User: The target is a ferritin-like domain-containing protein from Myxococcota, and the binder is a 73-residue minibinder.
Target sequence: MLVGVIDRLKLSWHRDLASHPVTHAWVLNLYRAGEQHPEKVGDYFPHQHAPWPELSADLARHASDERRHTKLYAKAIERIGGTVEELEGWDVFNRVIRDHTPVPFSIHEGDAPDVKRRKLGHFLAHAHCLERRVLRSVEYHAEACAQLGRTREAKLVEGVHADEARHVSYSREAVFELLGRREALEAFEIHGRAEAAADKAFSAYQVRIFMERHARHVPLPRRVVYSACAAIMEARA
Starting binder sequence, the first parent sequence: MISIDSKFDRLFRLPRYDDPDYDDDDVEDFILEVLDSPDGPPFSSRRQALLTYFVFRLLRRSDDDDFDFFFFI

The two are predicted to dock like this:
Amino acid sequence: MLVGVIDRLKLSWHRDLASHPVTHAWVLNLYRAGEQHPEKVGDYFPHQHAPWPELSADLARHASDERRHTKLYAKAIERIGGTVEELEGWDVFNRVIRDHTPVPFSIHEGDAPDVKRRKLGHFLAHAHCLERRVLRSVEYHAEACAQLGRTREAKLVEGVHADEARHVSYSREAVFELLGRREALEAFEIHGRAEAAADKAFSAYQVRIFMERHARHVPLPRRVVYSACAAIMEARA
Amino acid sequence: MISIDSKFDRLFRLPRYDDPDYDDDDVEDFILEVLDSPDGPPFSSRRQALLTYFVFRLLRRSDDDDFDFFFFI
Repeated sequence: MLVGVIDRLKLSWHRDLASHPVTHAWVLNLYRAGEQHPEKVGDYFPHQHAPWPELSADLARHASDERRHTKLYAKAIERIGGTVEELEGWDVFNRVIRDHTPVPFSIHEGDAPDVKRRKLGHFLAHAHCLERRVLRSVEYHAEACAQLGRTREAKLVEGVHADEARHVSYSREAVFELLGRREALEAFEIHGRAEAAADKAFSAYQVRIFMERHARHVPLPRRVVYSACAAIMEARA
Repeated sequence: MISIDSKFDRLFRLPRYDDPDYDDDDVEDFILEVLDSPDGPPFSSRRQALLTYFVFRLLRRSDDDDFDFFFFI
């Protein structure tokens, strides 16, 4: 029952975001920033530490896909008349997840081989949980764009969705191979909880920013609904 | 077809906003109708408070997994 209403709330939100060039450019800039890692632009995926060549190739392809998505979002923003913005802080979802993640997973050259392997497993578990969120969420945005006749934007997001599905698949398999079953499940638990809390915090924060800057593009009753949703998300973050 | 104004007028006449004759299915239907509404006139603070309460009532039964799919980048 509630899943159906929550799906309708998400679709309603994405339709409002996509219905005006200003609000659409705003959210596309958030999507672009999510593809662009603030600490490691284009070099976040440590393919050089992969213990077998297929994983190294998957990591490198993942990084290349993110760079390509960044450029595609920039073009879409400009096409609809928006301005590409370099976002920072809590406008970057990857920052919010990192702030909520209780374990370090940055690989250092001096780390022992077993530590490098464990950290790579944690990196991929972190990436997997983020990509699963993105995979599900872009479906709502693509549907909203299609319903509004915004065919170019719908096709863009559908193409990102296809790449995200591959990222979800390879990352999951790799975590089990790197860590073994018990440690893989623990890593997914840790990073899943961090991602869920970060998503609620980020979503509440971004709805607040939207209401401060773009509320005039949404009828007041829907503004009230979205603000109430944000309050609940913030409380549960 | 029934306007959001008429829906609010009915809700303000309920003896209680948790009236058992206005169940969770009625709350869902109301929220869905609000989501589909065209632009409306200025919205009183009483209407805003009532709508906020019904969204909270709608979502109080959801678990964290349901919320994980609500808003995102």
What does the binding site look like?

Advisor: It is mostly helical and greasy. The target offers Leu2, Val5, Ile6, Leu9 and Trp13 from one stretch, and Leu220, Pro221, Val224, Val225, Ala228 and Ile232 from another. Positive charges are scattered around them: Arg8, Lys10, Arg133, Arg136, Lys200, Arg222 and Arg236. None of these binders has been made or tested; the structures are models, and every effect on binding is a prediction.

User: Real talk, is p.Phe43Tyr/p.Arg61Asn/p.Asp66Glu bad news for binding? In the model, loop residue Phe43 packs against the target's Leu220 and Pro221. Arg61, in helix 3, just grazes Leu2, and Asp66, in helix 4, grazes Ile6 and Lys10.

Advisor: No, the prediction is neutral, so the parent sequence stays. Tyr43 keeps Pro221 but loses Leu220, Asn61 touches nothing steadily, and the backbone of Glu66 hydrogen-bonds to Lys10. Elsewhere, binder Leu35 loses its contacts with Arg222. Small gains and losses may simply cancel.

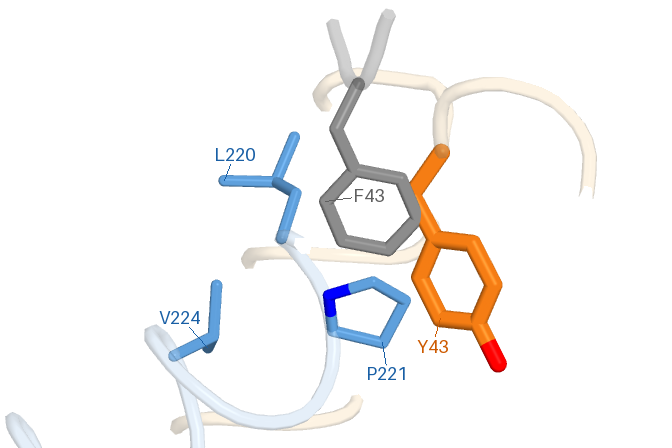
Close-up of p.Phe43Tyr near target residues Leu220, Pro221 and Val224, with the old side chain gray, the new one orange and the target blue. Dashes in these pictures mark polar contacts in a single prediction; some don't hold up in repeat predictions, and the text doesn't count them.

User: Is binding gained or reduced with p.Phe43Leu alone? Phe43 still packs on the target's Leu220 and Pro221.

Advisor: Gained, by prediction, and Leu43 joins the parent sequence. It keeps Pro221, while binder Val34 picks up Arg222 and Leu35 lets go of it. The contact list doesn't explain the gain; perhaps a smaller greasy side chain suits this spot better than a bulky ring.

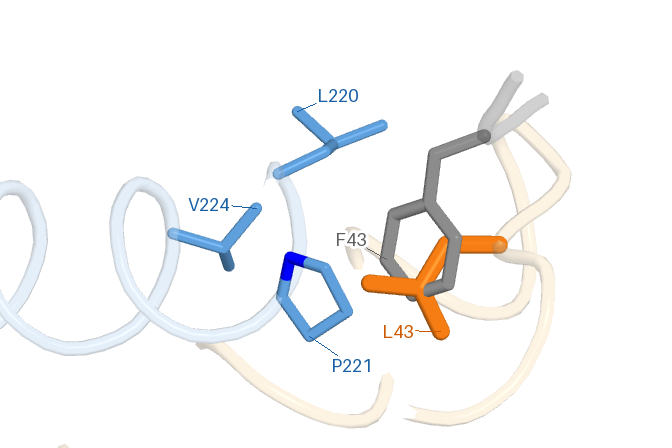
Close-up of p.Phe43Leu beside target residues Leu220, Pro221 and Val224.

User: What's the binding verdict on p.Asp39Leu/p.Pro41Val/p.Phe72Trp? Asp39 lightly brushes the target's Pro219 and Pro221, and its loop neighbor Pro41 packs on Pro221. Phe72, in the C-terminal tail, sits among Trp13, Trp26, Leu30, Phe202 and Gln206.

Advisor: Indifferent: no real change is predicted, and none of the three is kept. Leu39 still only brushes Pro219 and Val41 holds Pro221, but Trp72 has no steady contact. The larger Trp may not fit where Phe did. Binder Leu35 regains a backbone hydrogen bond to Arg222, which could offset some of that loss.

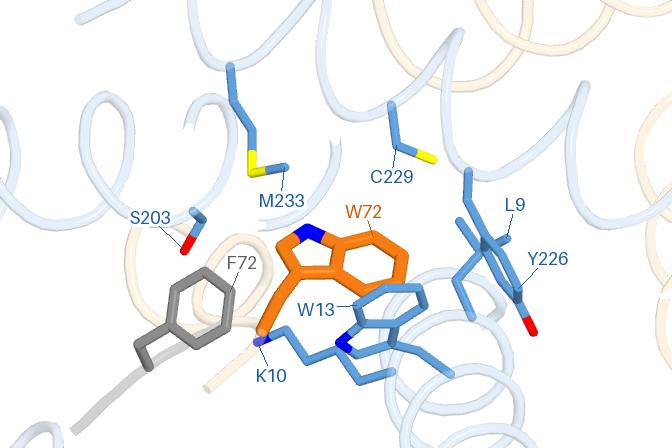
Close-up of p.Phe72Trp, the old binder laid onto the new pose, with target residues including Trp13, Ser203, Tyr226 and Met233.

User: Does p.Gly40Asp/p.Phe72Leu weaken binding? Gly40 only grazes the target's Pro221, and Phe72 has the tail contacts just described.

Advisor: No, it is predicted to strengthen it, and both mutations enter the parent sequence. The Asp40 side chain hydrogen-bonds to the backbone of Leu220 and packs on Pro219. Leu72 now rests on Leu30 and Tyr31, and the backbones of binder Val34 and Leu35 both hydrogen-bond to Arg222. Asp40 probably helps, since Gly has no side chain to bond with, but the pair was not separated.

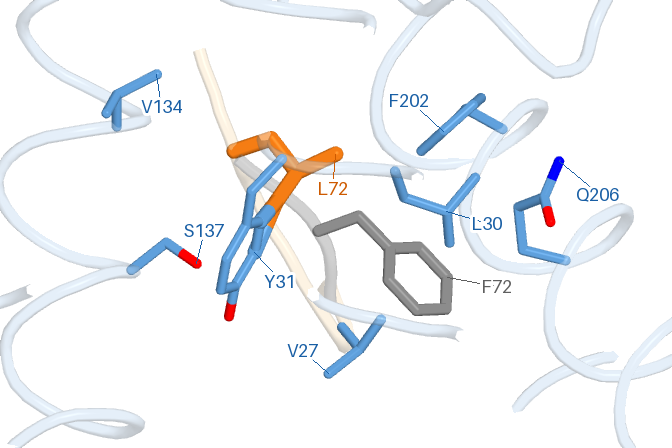
Close-up of p.Phe72Leu near target residues Leu30, Tyr31, Phe202 and Gln206.

User: How should the p.Phe56Met/p.Asp66Gly/p.Phe71Leu mutant be ranked against the parent sequence? Phe56, in helix 3, packs on the target's Ala228, Ala231 and Ile232. Asp66 has a salt bridge with Arg136 and a backbone hydrogen bond to Lys10. Phe71, in the tail, touches Phe93, Arg133, Asp199, Phe202 and Ser203.

Advisor: Level with it, by prediction, so the parent sequence stands. Met56 keeps only Ile232, and Gly66, with no charge to offer, loses the salt bridge. Leu71 moves to Ser137, packing there and adding a backbone hydrogen bond. That bond, and a new one from binder Phe70 to Ser203, may make up for the losses.

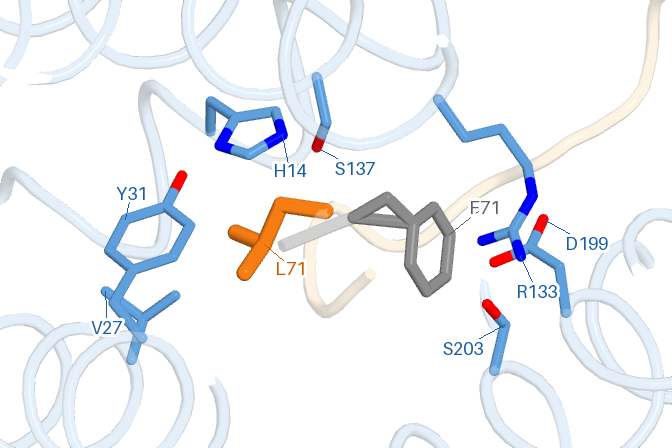
Close-up of p.Phe71Leu with target residues Arg133, Ser137, Asp199 and Ser203.

User: Real talk, is p.Val34Leu/p.Leu59Ala/p.Phe69Trp bad news for binding? Val34, in helix 2, packs on the target's Pro221 and Arg222 and has a backbone hydrogen bond to Arg222. Leu59, in helix 3, packs on Leu9 and Ile232, with a backbone bond to Arg236. Phe69, in helix 4, covers Leu9, Lys10, Trp13, Tyr226, Cys229 and Met233, with a backbone bond to His14.

Advisor: No, it's predicted to be neutral, and the parent sequence is unchanged. Leu34 keeps everything Val34 had. The smaller Ala59 loses Leu9, and Trp69 holds only Leu9, Lys10 and Trp13. The contacts alone don't show why so much loss costs so little.

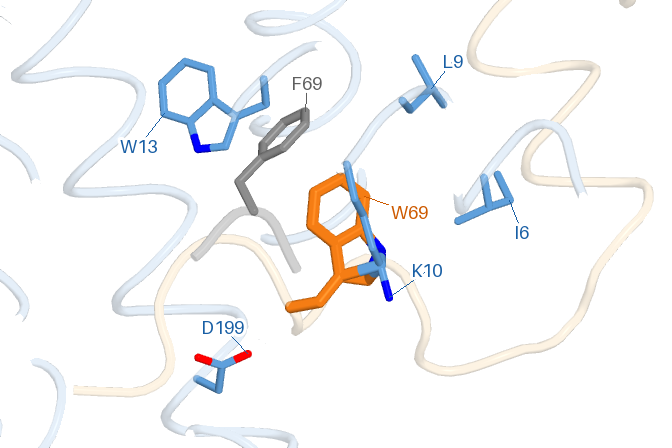
Close-up of p.Phe69Trp, the old binder laid onto the new pose, with target residues Ile6, Leu9, Lys10, Trp13 and Asp199.

User: Is binding gained or reduced with p.Asp39Phe/p.Asp40Tyr/p.Phe71Lys? Asp39 merely grazes the target's Pro219 and Pro221, Asp40 has its side-chain bond to the Leu220 backbone, and Phe71 sits among Phe93, Arg133, Asp199, Phe202 and Ser203.

Advisor: Reduced, by prediction, so all three are dropped. Phe39 finds no steady contact, Tyr40 keeps Pro219 but loses the hydrogen bond, and Lys71 touches only Ser137. Placing a positive charge near Arg133 is a plausible cost, though the lost Asp40 bond could matter as much.

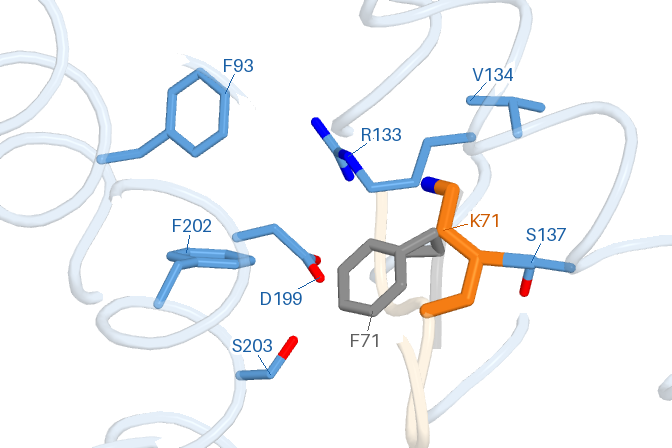
Close-up of p.Phe71Lys around target residues Phe93, Arg133, Ser137, Asp199 and Phe202.

User: What's the binding verdict on p.Leu51Met/p.Phe56Leu/p.Asp66Glu? Leu51, in helix 3, packs on the target's Pro221, Val224 and Val225. Phe56 covers Ala228, Ala231 and Ile232, and Asp66 pairs with Arg136 and Lys10.

Advisor: Indifferent: the prediction barely moves, and the parent sequence stays. Met51 keeps all three contacts, as might be expected of a greasy side chain of similar size. Leu56 keeps only Ile232, and Glu66 packs on Ile6 but loses both polar ties. Why those losses don't show is unclear.

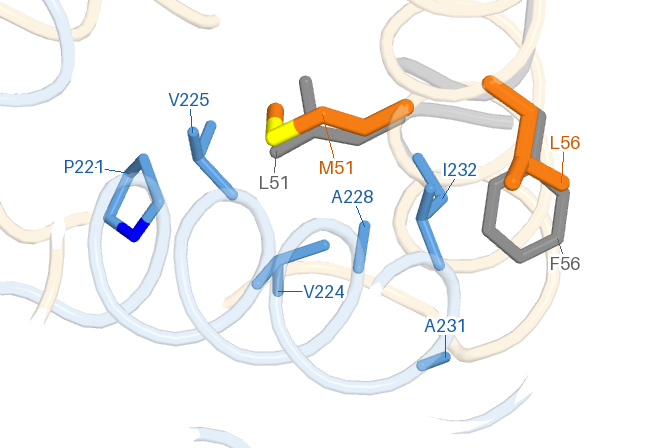
Close-up of p.Leu51Met and p.Phe56Leu with target residues Pro221, Val224, Val225, Ala228 and Ile232.

User: Does p.Ile31Thr/p.Gln48Leu/p.Phe70Leu weaken binding? Ile31, in helix 2, only skims the target's Val225. Gln48, in helix 3, packs on Val224, and Phe70, in the tail, on Trp13, Trp26, Leu30 and Gln206.

Advisor: Yes, by a large predicted margin, and none is kept. The binder's whole pose shifts. Thr31 touches nothing steadily and Leu48 keeps Val224, but Leu70 has only faint contacts in a different place. Losing the aromatic ring among the tryptophans is a likely cause, though three mutations changed together.

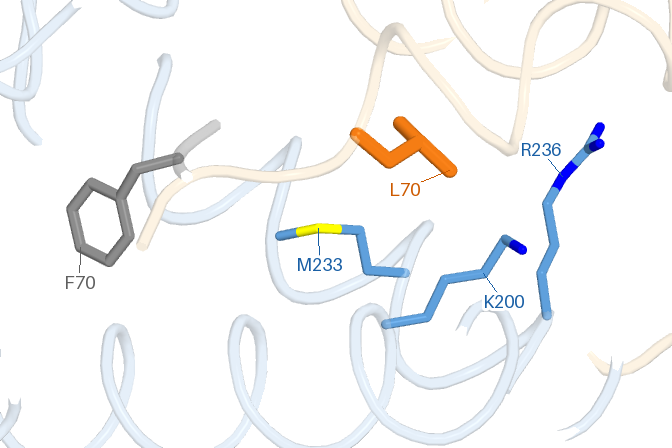
Close-up of p.Phe70Leu, the old binder laid onto the new pose, with target residues Lys200, Met233 and Arg236.

User: How should the p.Thr52Ser/p.Ser62Ile/p.Phe69Asp mutant be ranked against the parent sequence? Thr52, in helix 3, packs on the target's Ala228. Ser62, in a loop, has a backbone hydrogen bond to Arg236, and Phe69 covers the greasy patch from Leu9 to Met233.

Advisor: Above it, by prediction, and all three are carried forward. Ser52 makes only light contact. Ile62 keeps the backbone bond and adds packing on Leu2 and Ile6. Asp69 gives up the greasy patch for a salt bridge with Arg136 and a backbone bond to Lys10. Greasy against greasy and negative against positive both make sense, but the trio can't be untangled.

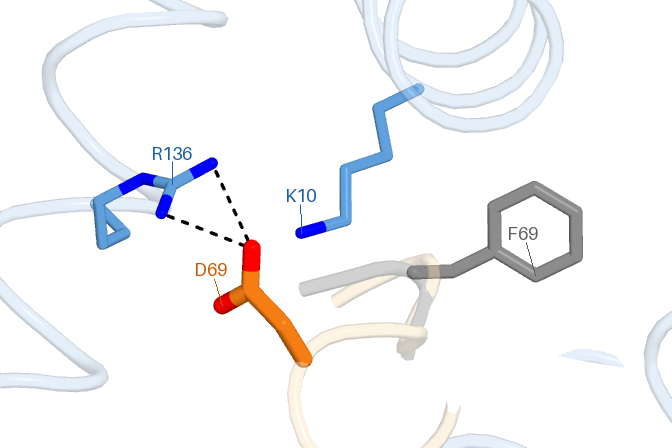
Close-up of p.Phe69Asp, the old binder laid onto the new pose, with target residues Lys10 and Arg136.

User: Real talk, is p.Leu72Phe bad news for binding? In the new parent sequence, Leu72 packs on the target's Trp13, Val207, Tyr226 and Met233, with backbone bonds to Trp13, His14 and Ser203.

Advisor: No, the prediction is neutral, and Leu72 stays. Phe72 adds Leu9, Lys10 and Cys229 but loses the bond to His14, and binder Asp68 loses its salt bridge with Lys200. The ring's extra packing may be paid for by those lost polar ties.

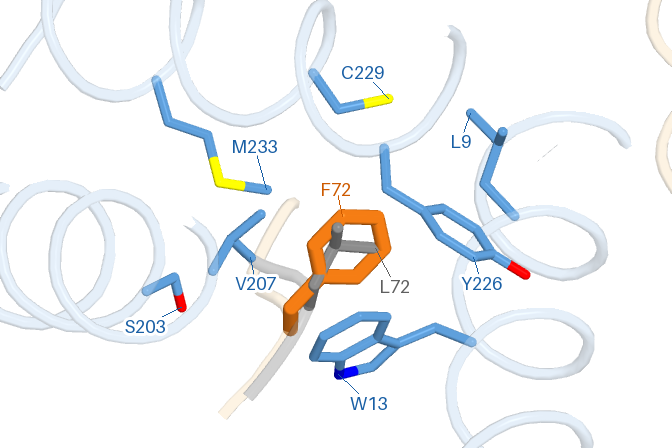
Close-up of p.Leu72Phe with target residues Leu9, Trp13, Val207, Tyr226, Cys229 and Met233.

User: Is binding gained or reduced with p.Arg61Leu/p.Phe67Met? Arg61 packs on the target's Leu2, and Phe67, in helix 4, on Lys200, Ile232 and Arg236.

Advisor: Neither; it's predicted to hold steady, so the parent sequence remains. Leu61 keeps Leu2. Met67 keeps Arg236 and gains a backbone bond to Lys200 but drops Ile232, while binder Asp68 loses Ala196 and its Lys200 salt bridge. Greasy replacements seem tolerable here, at least as a pair.

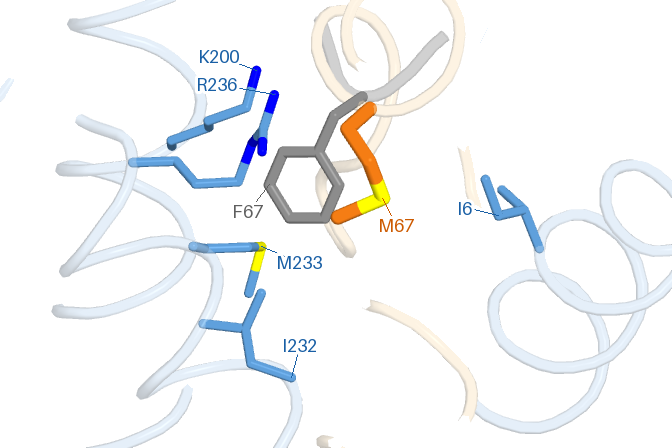
Close-up of p.Phe67Met with target residues Lys200, Ile232 and Arg236.

User: What's the binding verdict on p.Glu28Asp/p.Arg61Met? Glu28, in helix 2, packs on the target's Val5, and Arg61 on Leu2.

Advisor: Unfavorable: weaker binding is predicted, and neither is kept. Asp28 has no steady contact and Met61 barely reaches Leu2. Asp is shorter than Glu, which may be why Val5 is lost. Binder Asp68 also loses its Lys200 salt bridge, so the blame can't be assigned to one mutation.

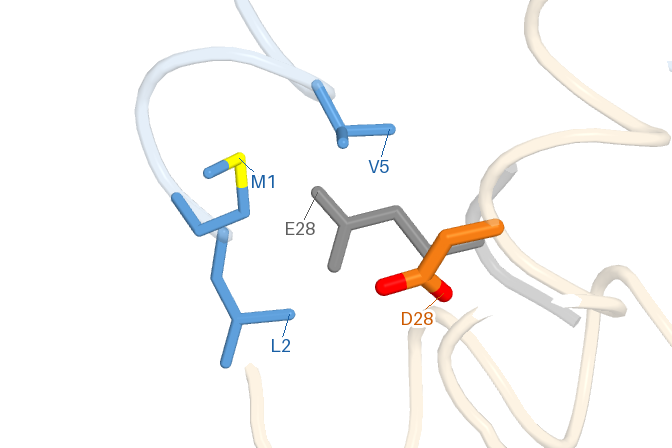
Close-up of p.Glu28Asp with target residues Met1, Leu2 and Val5.

User: Does p.Ile4Val/p.Gln48Leu weaken binding? Ile4, in helix 1, packs on the target's Pro221, and Gln48 on Val224.

Advisor: Yes, it is predicted to, and the parent sequence stays. Val4 loses Pro221, plausibly because it is smaller. Leu48 trades Val224 for Leu220 and Pro221, while binder Leu43 gives up Leu220. Which mutation does the harm is not resolved.

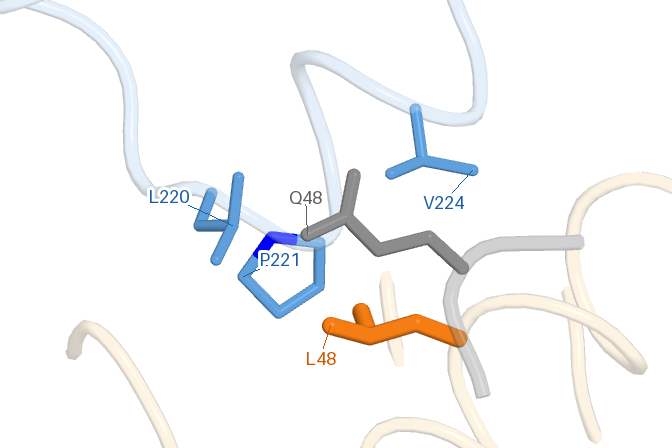
Close-up of p.Gln48Leu with target residues Leu220, Pro221 and Val224.

User: How should the p.Leu43Asn/p.Leu59Glu mutant be ranked against the parent sequence? Leu43 packs on the target's Leu220 and Pro221, and Leu59 on Leu9 and Ile232.

Advisor: Far below it, by prediction, so both leucines stay. The model no longer settles on a trustworthy placement, which leaves no new contacts to describe. Putting a polar and a charged side chain against greasy surfaces is the likely trouble, with the two shares unknown.

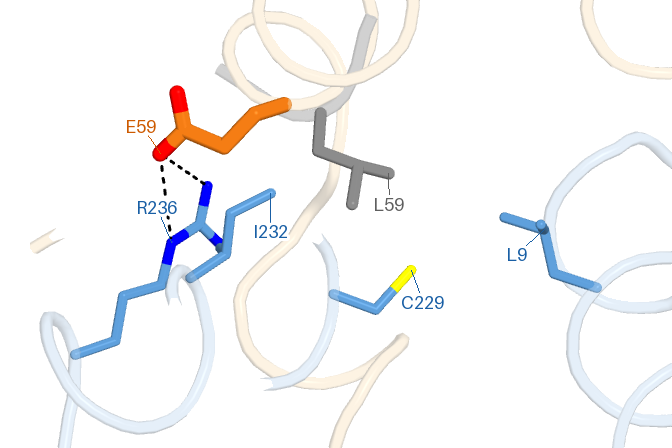
Close-up of p.Leu59Glu with target residues Leu9, Cys229, Ile232 and Arg236.

User: Real talk, is p.Leu51Phe/p.Asp64His bad news for binding? Leu51 packs on the target's Pro221, Val224 and Val225, and Asp64, in helix 4, has a salt bridge with Arg236.

Advisor: Yes, binding is predicted to suffer, and neither is adopted. Phe51 loses Pro221, and His64 only grazes Arg236. Losing Asp's negative charge opposite an arginine is a reasonable suspect, but the bulkier Phe51 may share the blame.

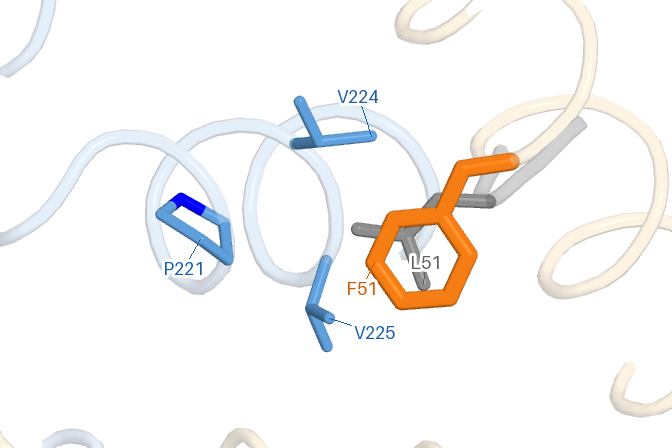
Close-up of p.Leu51Phe with target residues Pro221, Val224 and Val225.

User: Is binding gained or reduced with p.Val34Arg/p.Ser37Arg? Val34 packs on the target's Pro221 and Arg222, and both residues have backbone bonds to Arg222.

Advisor: Reduced, and heavily, in the prediction; the parent sequence holds. Arg34 keeps Pro221 but loses both ties to Arg222, while Arg37 keeps its backbone bond. Two added positive charges near a target arginine probably repel it.

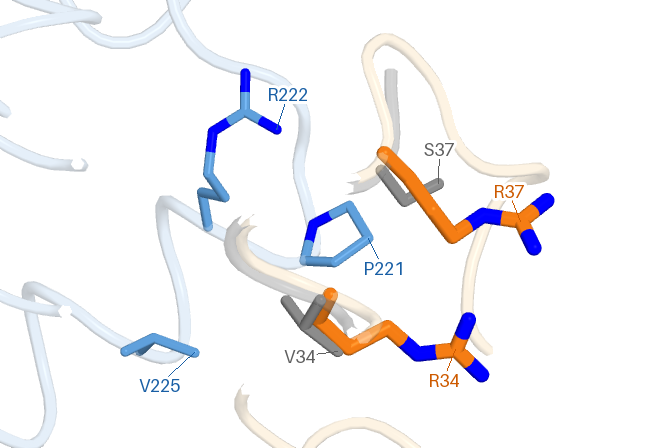
Close-up of p.Val34Arg and p.Ser37Arg with target residues Pro221, Arg222 and Val225.

User: What's the binding verdict on p.Leu35Glu? Leu35, in helix 2, packs on the target's Arg8, Leu9 and Ser12.

Advisor: Unfavorable: weaker binding is predicted, and Leu35 stays. Glu35 gains hydrogen bonds to Ser12 and Tyr226 and packs on Arg222, but loses Arg8 and sits close to Asp16, another negative charge. That repulsion may outweigh the new bonds.

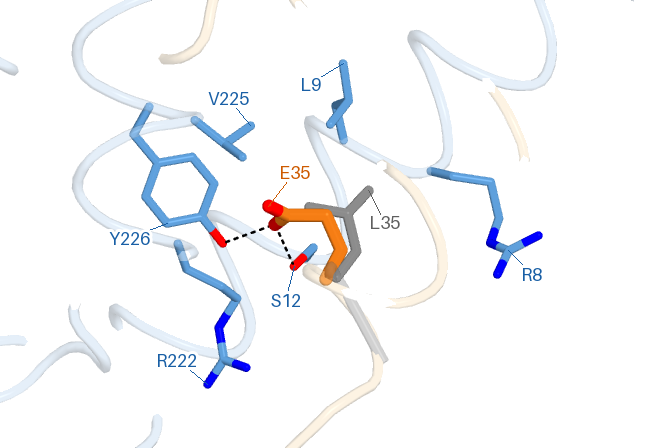
Close-up of p.Leu35Glu with target residues Arg8, Leu9, Ser12, Arg222 and Tyr226.

User: Which sequence comes out best, and what does this target want from a binder?

Advisor: The best is the parent sequence that gained p.Thr52Ser/p.Ser62Ile/p.Phe69Asp, on top of p.Phe43Leu and p.Gly40Asp/p.Phe72Leu. It is predicted to bind far better than the start.
Final binder sequence: MISIDSKFDRLFRLPRYDDPDYDDDDVEDFILEVLDSPDDPPLSSRRQALLSYFVFRLLRRIDDDDFDDFFLI

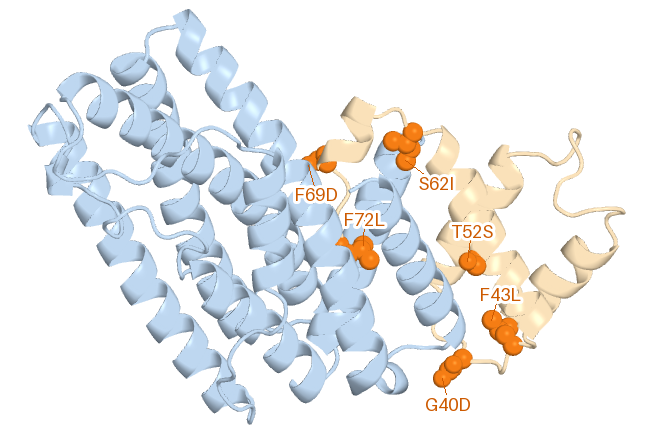
The whole final complex, target pale blue and binder pale orange, with the side chains that differ from the start shown as orange spheres.

The predictions favor a greasy core with acids placed around it. Against the target's Leu220 and Pro221, position 43 wants a compact greasy side chain: Leu beat Phe on its own. Position 51, on Pro221, Val224 and Val225, accepts Leu or Met. Position 34 takes Val or Leu, and position 35 wants Leu rather than Glu. At position 59, Ala passed within a neutral group, but Glu was in a pair that collapsed. In the tail, Phe70 looks worth keeping, while position 72 takes Leu or Phe.

Acids seem to belong opposite the target's positive charges: Asp36 by Arg8, Asp64 by Arg236 and Asp69 by Arg136. Asp40 adds a hydrogen bond to the Leu220 backbone. The support for 64, 69 and 40 comes from grouped mutations, and Asp36 was never varied. What to avoid is clearer: extra positive charge near Arg222, and polar or charged side chains pushed into the greasy core.